Student: Which surface does this 78-residue minibinder cover on its target, an Asp23/Gls24 family envelope stress response protein from Mycoplasmatota?

The target is: MEHVSVNTKMNFSFNVELKVIREAILSIQKKINTIKFDKNFLLLLNSPKTNVSISMNYKIKNIKDFAFETKRLIFLIEQKVFSLINTKPININLVFEGIINENQ

The starting binder is: QELEEALREAIESVLEDIGDDELEIYDDEDDIWAVIVVDEDDVEEVARRLAELVEELAAEGKLDRPIYTFIFRRRDEQ

Tutor: It covers a sheet edge and both its flanks. The binder's third strand pairs with the target strand containing Ile92, Leu94 and Phe96. On one side, binder aromatic rings meet the target helix bearing Thr70 and Ile74; on the other, the binder's second helix lies over target Leu42, Leu44 and Val95. All structures and outcomes here are computed, not measured.

Student: With that as the baseline, is Val43Arg with Ile71Pro a help, a hindrance, or neither?

Tutor: A predicted hindrance. Both original residues touch target Val95, and binder Ile71 makes backbone hydrogen bonds with target Leu94 and Phe96. The mutant cannot be placed reliably. Proline lacks the amide hydrogen used in strand pairing, though the bulky arginine may share the blame.

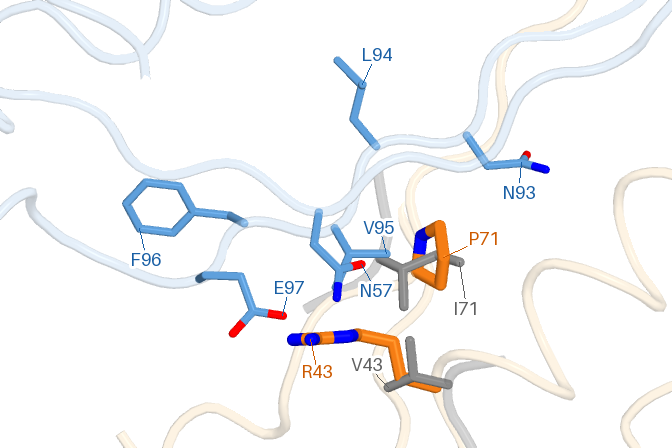
Ile71Pro and Val43Arg, laid onto the earlier pose, with old side chains gray, new ones orange, and target residues including Leu94, Val95 and Phe96 blue. Each close-up shows one of several predicted models, with close polar atoms joined by dashes; only those that persist from model to model count as bonds in the text.

Student: Does Phe70Ala weaken or strengthen the grip?

Tutor: Weakens it, in the model. This strand residue rests against target Thr70, Ile74 and Leu94. Alanine probably leaves that hydrophobic patch unfilled, and the docking becomes uncertain.

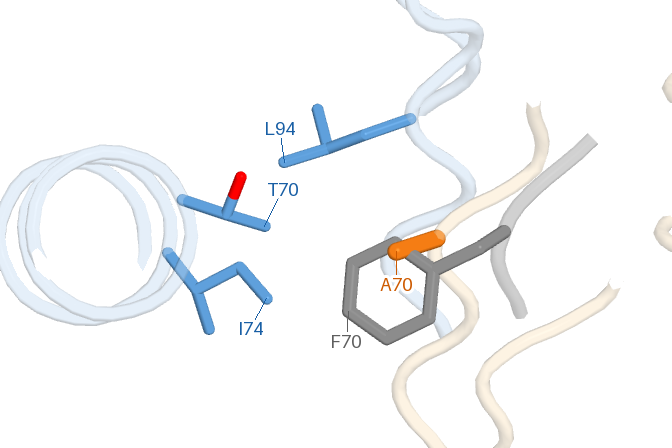
Phe70Ala beside target Thr70, Ile74 and Leu94.

Student: Would you expect Glu44Pro to loosen the hold?

Tutor: No, the predicted hold is about the same. This helix position loses its contact with target Leu42, which seems dispensable.

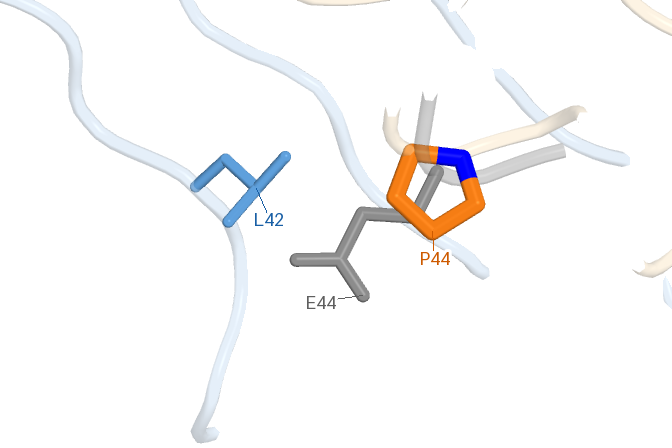
Glu44Pro beside target Leu42.

Student: What is your verdict on Glu55Asn with Thr69His?

Tutor: Neither help nor hindrance is predicted. Helix residue 55 lets go of target Asn46 and Ser47. Residue 69 originally pairs with target Ile92 and Leu94; histidine keeps a bond to Ile92 and reaches target Ile74 and Glu78. The binder sits differently, so new contacts may offset lost ones.

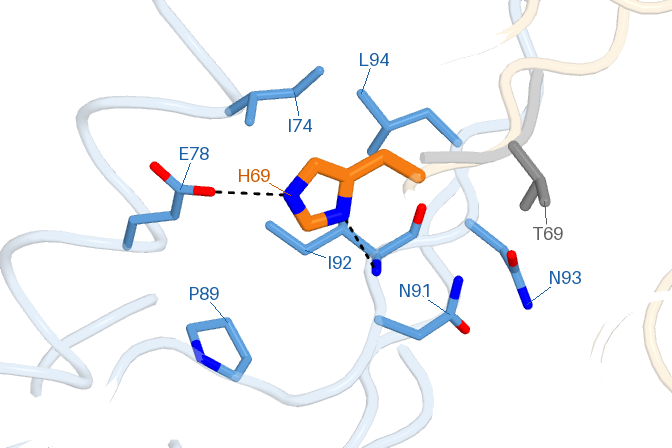
Thr69His among target Ile74, Glu78, Asn91 and Ile92.

Student: Is the grip weaker or stronger with Arg48Lys and Ile71Val?

Tutor: Essentially unchanged, as modelled. Arginine lies against target Leu42 and Leu44, whereas lysine only grazes Leu44. Valine preserves the strand pairing and the contact with target Val95, although binder Phe72 loses target Phe66.

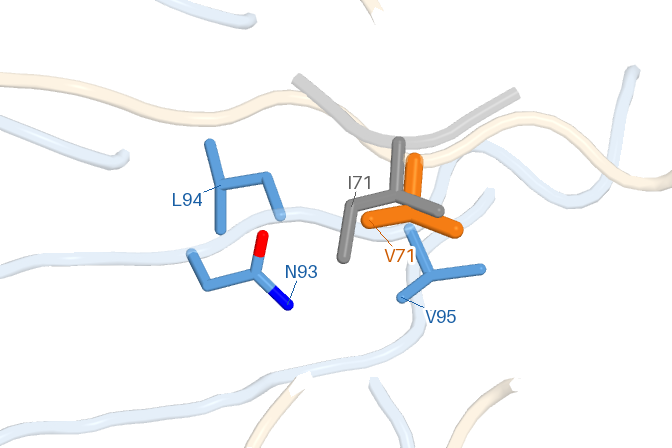
Ile71Val beside target Asn93, Leu94 and Val95.

Student: Would Ile71Arg loosen the hold?

Tutor: Yes, it is predicted to, and no dependable arrangement emerges. A long, charged side chain probably suits target Val95 poorly compared with isoleucine.

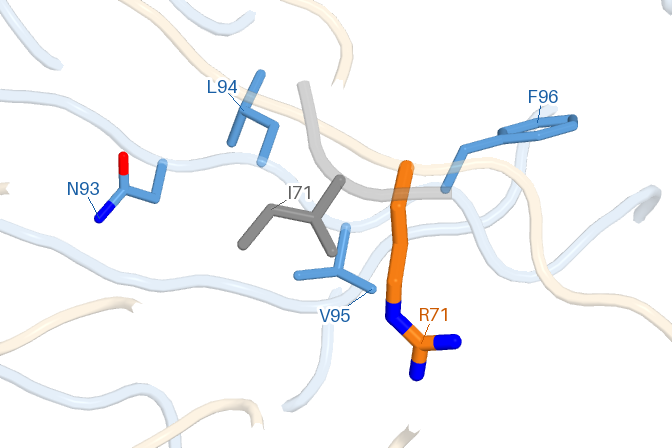
Ile71Arg beside target Leu94, Val95 and Phe96.

Student: Does Thr69Ile help or hinder?

Tutor: It helps predicted binding and becomes the baseline. Pairing with target Ile92 and Leu94 persists, and the side chain still touches target Asn93, without threonine's hydrogen bond. Isoleucine keeps the beta-branching that strands favor and adds nonpolar surface, which may explain the gain.

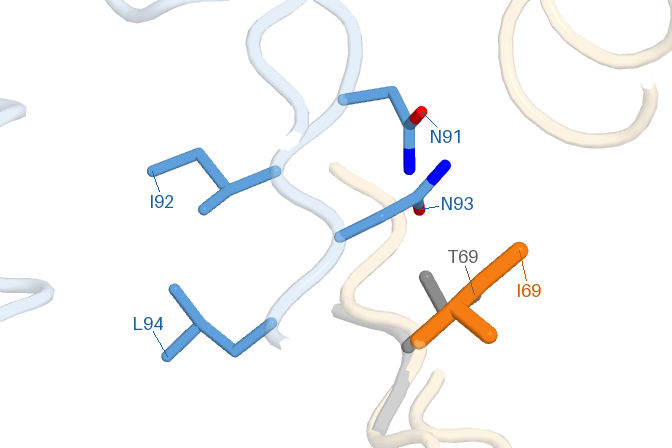
Thr69Ile beside target Ile92, Asn93 and Leu94.

Student: Does Ala51Gly weaken or strengthen that baseline's grip?

Tutor: Weakens it greatly, the prediction says. This alanine lightly touches target Leu42, Leu44, Asn91 and Asn93; with glycine, the binder has no convincing placement. Glycine may both destabilize the helix and leave a gap.

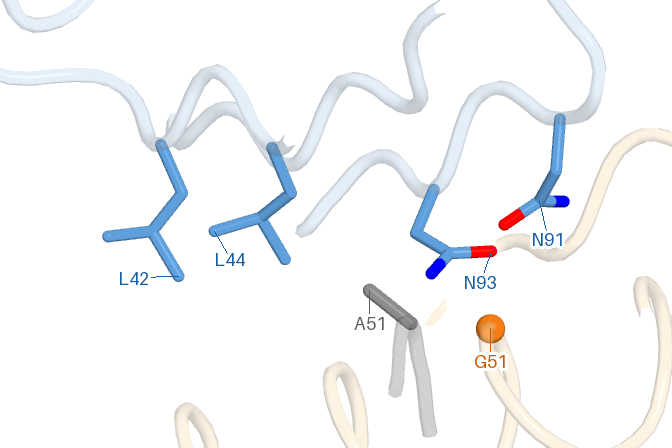
Ala51Gly facing target Leu42, Leu44, Asn91 and Asn93.

Student: Would Ile71Val alone loosen the hold?

Tutor: Yes, on this baseline the computed hold loosens. Valine still meets target Val95 and pairs with Leu94, but the backbone bond to target Phe96 disappears. Its earlier tolerance apparently depends on the surrounding sequence.

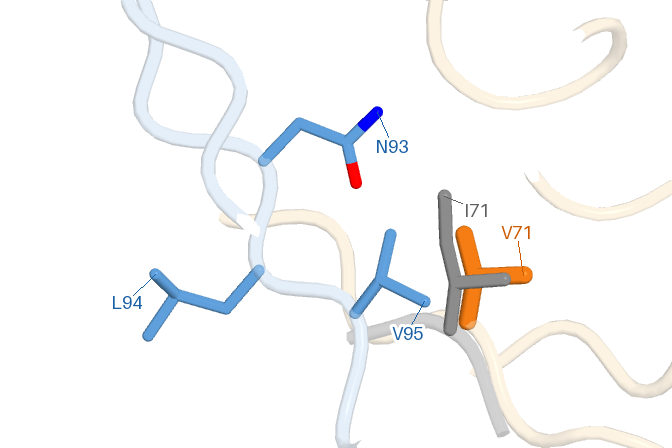
Ile71Val against target Leu94 and Val95.

Student: Is Ala47Leu a help or a hindrance?

Tutor: Neither, really, in the model. From the helix, leucine settles against target Ser55, Asn93 and Val95, which alanine only brushes. There seems to be room, but no clear reward for filling it.

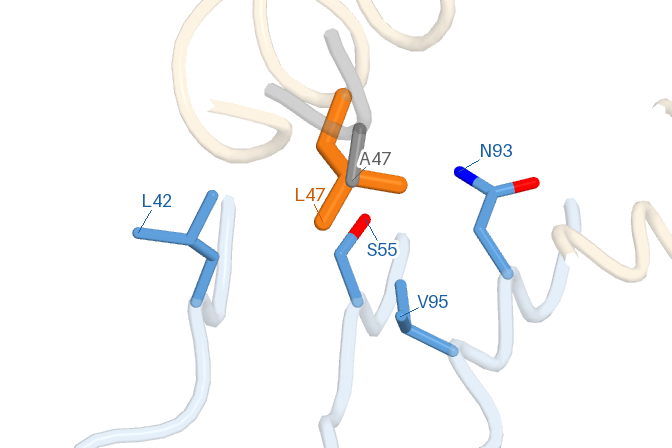
Ala47Leu facing target Ser55, Asn93 and Val95.

Student: What does Ile67Val do to the grip?

Tutor: It strengthens the predicted grip and is carried forward. Both residues make backbone bonds with target Ile90, Asn91 and Ile92. Binder Glu44 gains a contact with target Asn57, but the local contacts don't explain the improvement.

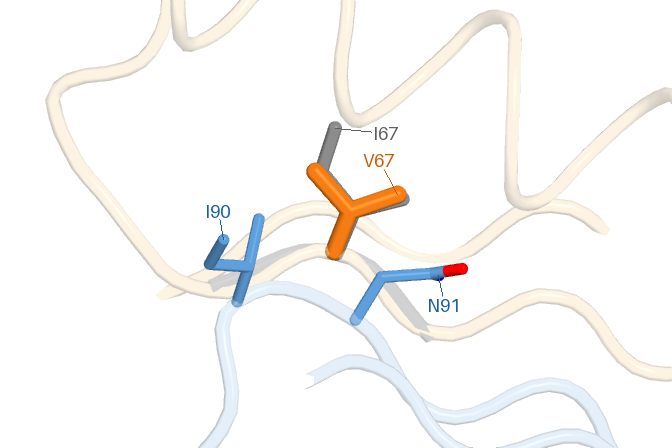
Ile67Val beside target Ile90 and Asn91.

Student: Would you expect Glu52Gly with Ile71Val to loosen the hold?

Tutor: Yes, a large loss is predicted, with no trustworthy pose. Binder Glu52 only skims target Leu44, so glycine may act by weakening the helix, while valine trims the side chain facing target Val95. Their effects cannot be separated here.

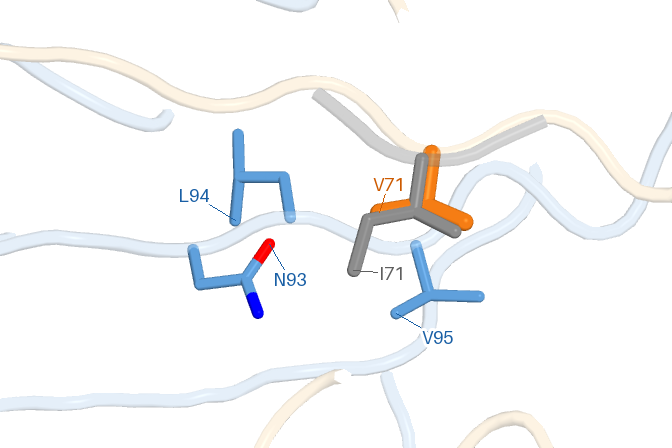
Ile71Val near target Asn93, Leu94 and Val95.

Student: What is your verdict on Ile69Phe?

Tutor: A major hindrance, as computed. The residue keeps its pairing and touches target Asn91 as well as Asn93, but binder Val67 loses its backbone bond to target Ile90, and binder Glu44 leaves target Asn57. The ring may be too bulky for this seam.

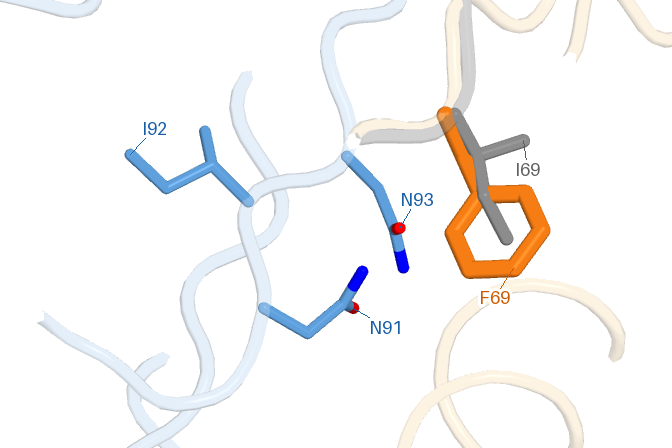
Ile69Phe beside target Asn91, Ile92 and Asn93.

Student: Does Ala58Ser weaken or strengthen the grip?

Tutor: Strengthens it, by prediction, so it joins the baseline. Either residue at this helix position makes only glancing contact with target Ile90, leaving the gain unexplained.

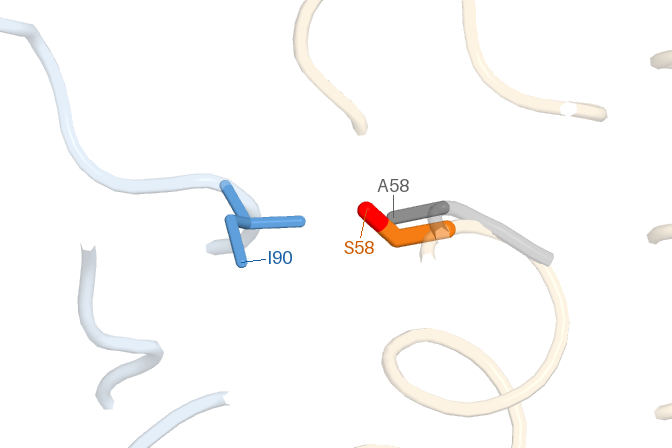
Ala58Ser near target Ile90.

Student: Would Val67Ile with Phe72Met loosen the hold?

Tutor: Yes, the modelled hold loosens. Residue 67 keeps its backbone bonds, but a favorable mutation is undone. Methionine retains target Phe96 while losing target Phe66, and binder Phe70 shifts off target Thr70 and Ile74. Either mutation could contribute.

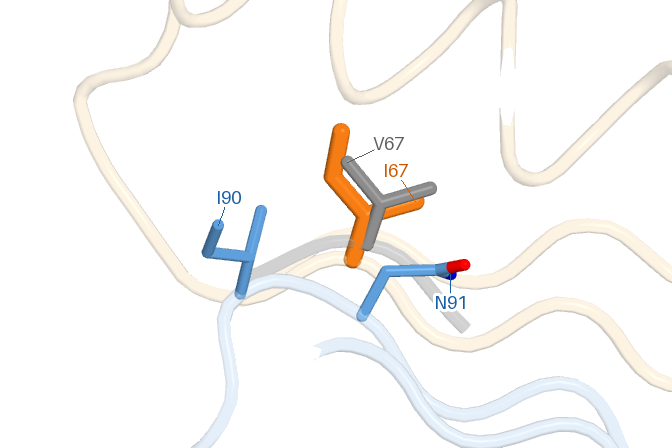
Val67Ile beside target Ile90 and Asn91.

Student: Do Glu55Leu and Pro66Phe together help or hinder?

Tutor: They are predicted to help, and both enter the baseline. Leucine gives up a hydrogen bond to target Ser47 but lies against Leu44, Asn46 and Ser53. Where proline hardly reaches target Ile90, phenylalanine covers Lys88, Pro89 and Ile90. Binder Tyr68 also gains a hydrogen bond to target Lys88. Broader packing is a plausible cause, though neither mutation can be credited alone.

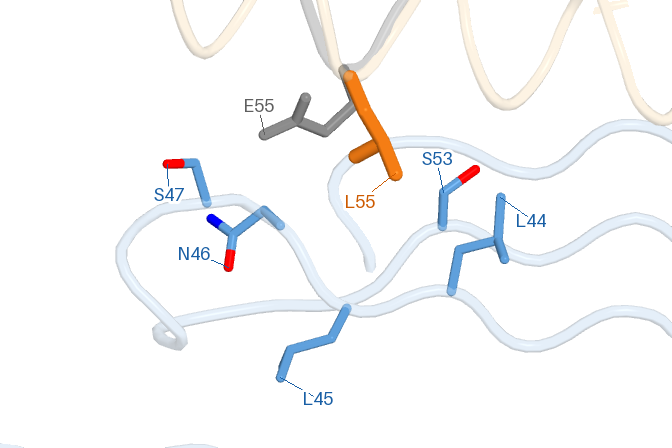
Glu55Leu among target Leu44, Asn46, Ser47 and Ser53.

Student: Is the grip weaker or stronger with Ala59Asp?

Tutor: Neither, the expected grip is much the same. Alanine has no lasting target contact, while aspartate hydrogen-bonds to target Ser47. Such bonds may merely replace those with water.

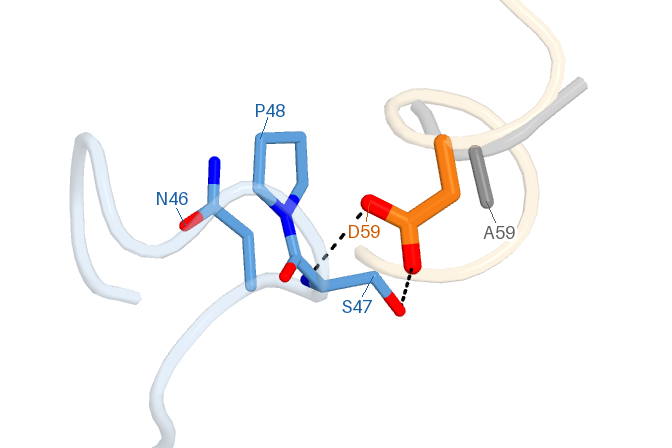
Ala59Asp near target Asn46, Ser47 and Pro48.

Student: Would you expect Ala10Asn to loosen the hold?

Tutor: Yes, a looser hold is predicted. Neither residue, in the binder's first helix, steadily touches the target. Asparagine suits helices less well, so the cost may lie in the binder's own fold.

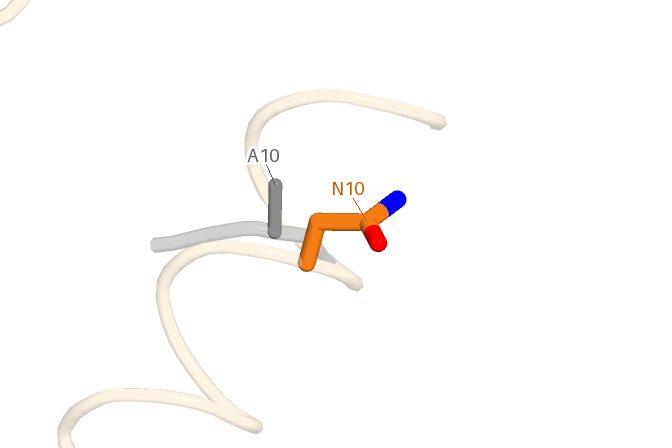
Ala10Asn, with no target residue close enough to draw.

Student: Is Val54Glu a help, a hindrance, or neither?

Tutor: A severe hindrance, in the prediction. Valine rests on target Asn91 from the helix. Glutamate adds hydrogen bonds to target Asn91 and Asn93, but binder Val67 loses its bonds to target Ile90 and Asn91, and binder Phe66 leaves Ile90. Accommodating the charge probably disturbs the strand pairing.

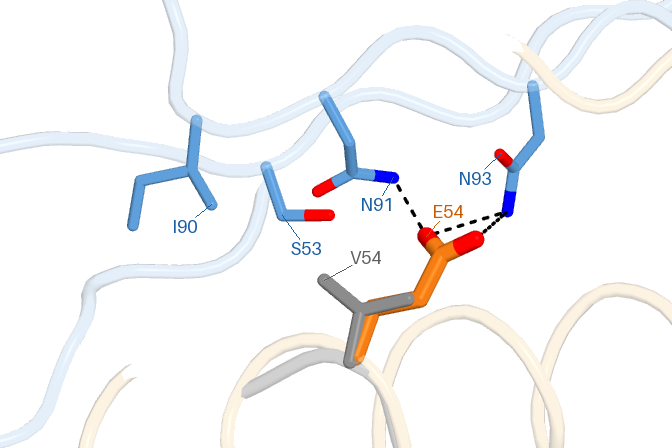
Val54Glu among target Ile90, Asn91 and Asn93.

Student: Which design comes out best overall?

Tutor: The one carrying Glu55Leu, Ala58Ser, Pro66Phe, Ile67Val and Thr69Ile. It is predicted to bind far better than the start, with a confidently modelled interface.

Its sequence is: QELEEALREAIESVLEDIGDDELEIYDDEDDIWAVIVVDEDDVEEVARRLAELVLELSAEGKLDRFVYIFIFRRRDEQ

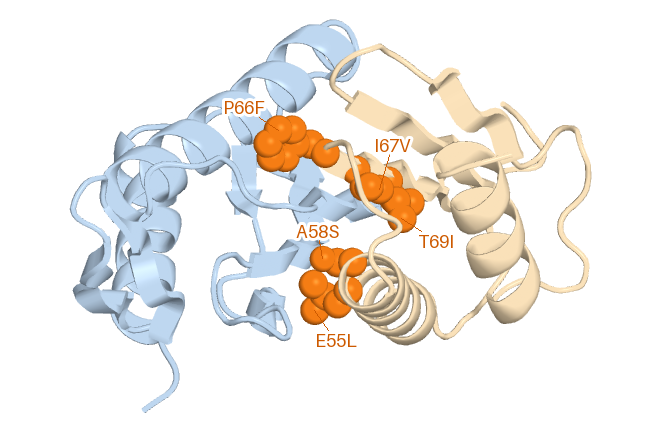
The whole final complex, with the target pale blue, the binder pale orange, and side chains that differ from the start as orange spheres.

Student: So what does this target want from a binder?

Tutor: The predictions favor a strand paired along target Ile90 to Phe96, with beta-branched nonpolar residues of particular sizes: binder Val67, Ile69 and Ile71. Between and beside them, binder Tyr68, Phe70 and Phe72 present rings to the target's helix and sheet edge. Binder Leu55 and Phe66, taken together, extend the packing onto target loops.

On the binder's second helix, the favored design keeps nonpolar Ala51 and Val54 and has serine at 58. The predictions argue against glycine at 51, charge at 54 or 71, a ring at 69, removing the ring at 70, and asparagine at 10. Extra side-chain hydrogen bonds bring no clear predicted benefit by themselves, and appear a poor trade for backbone pairing.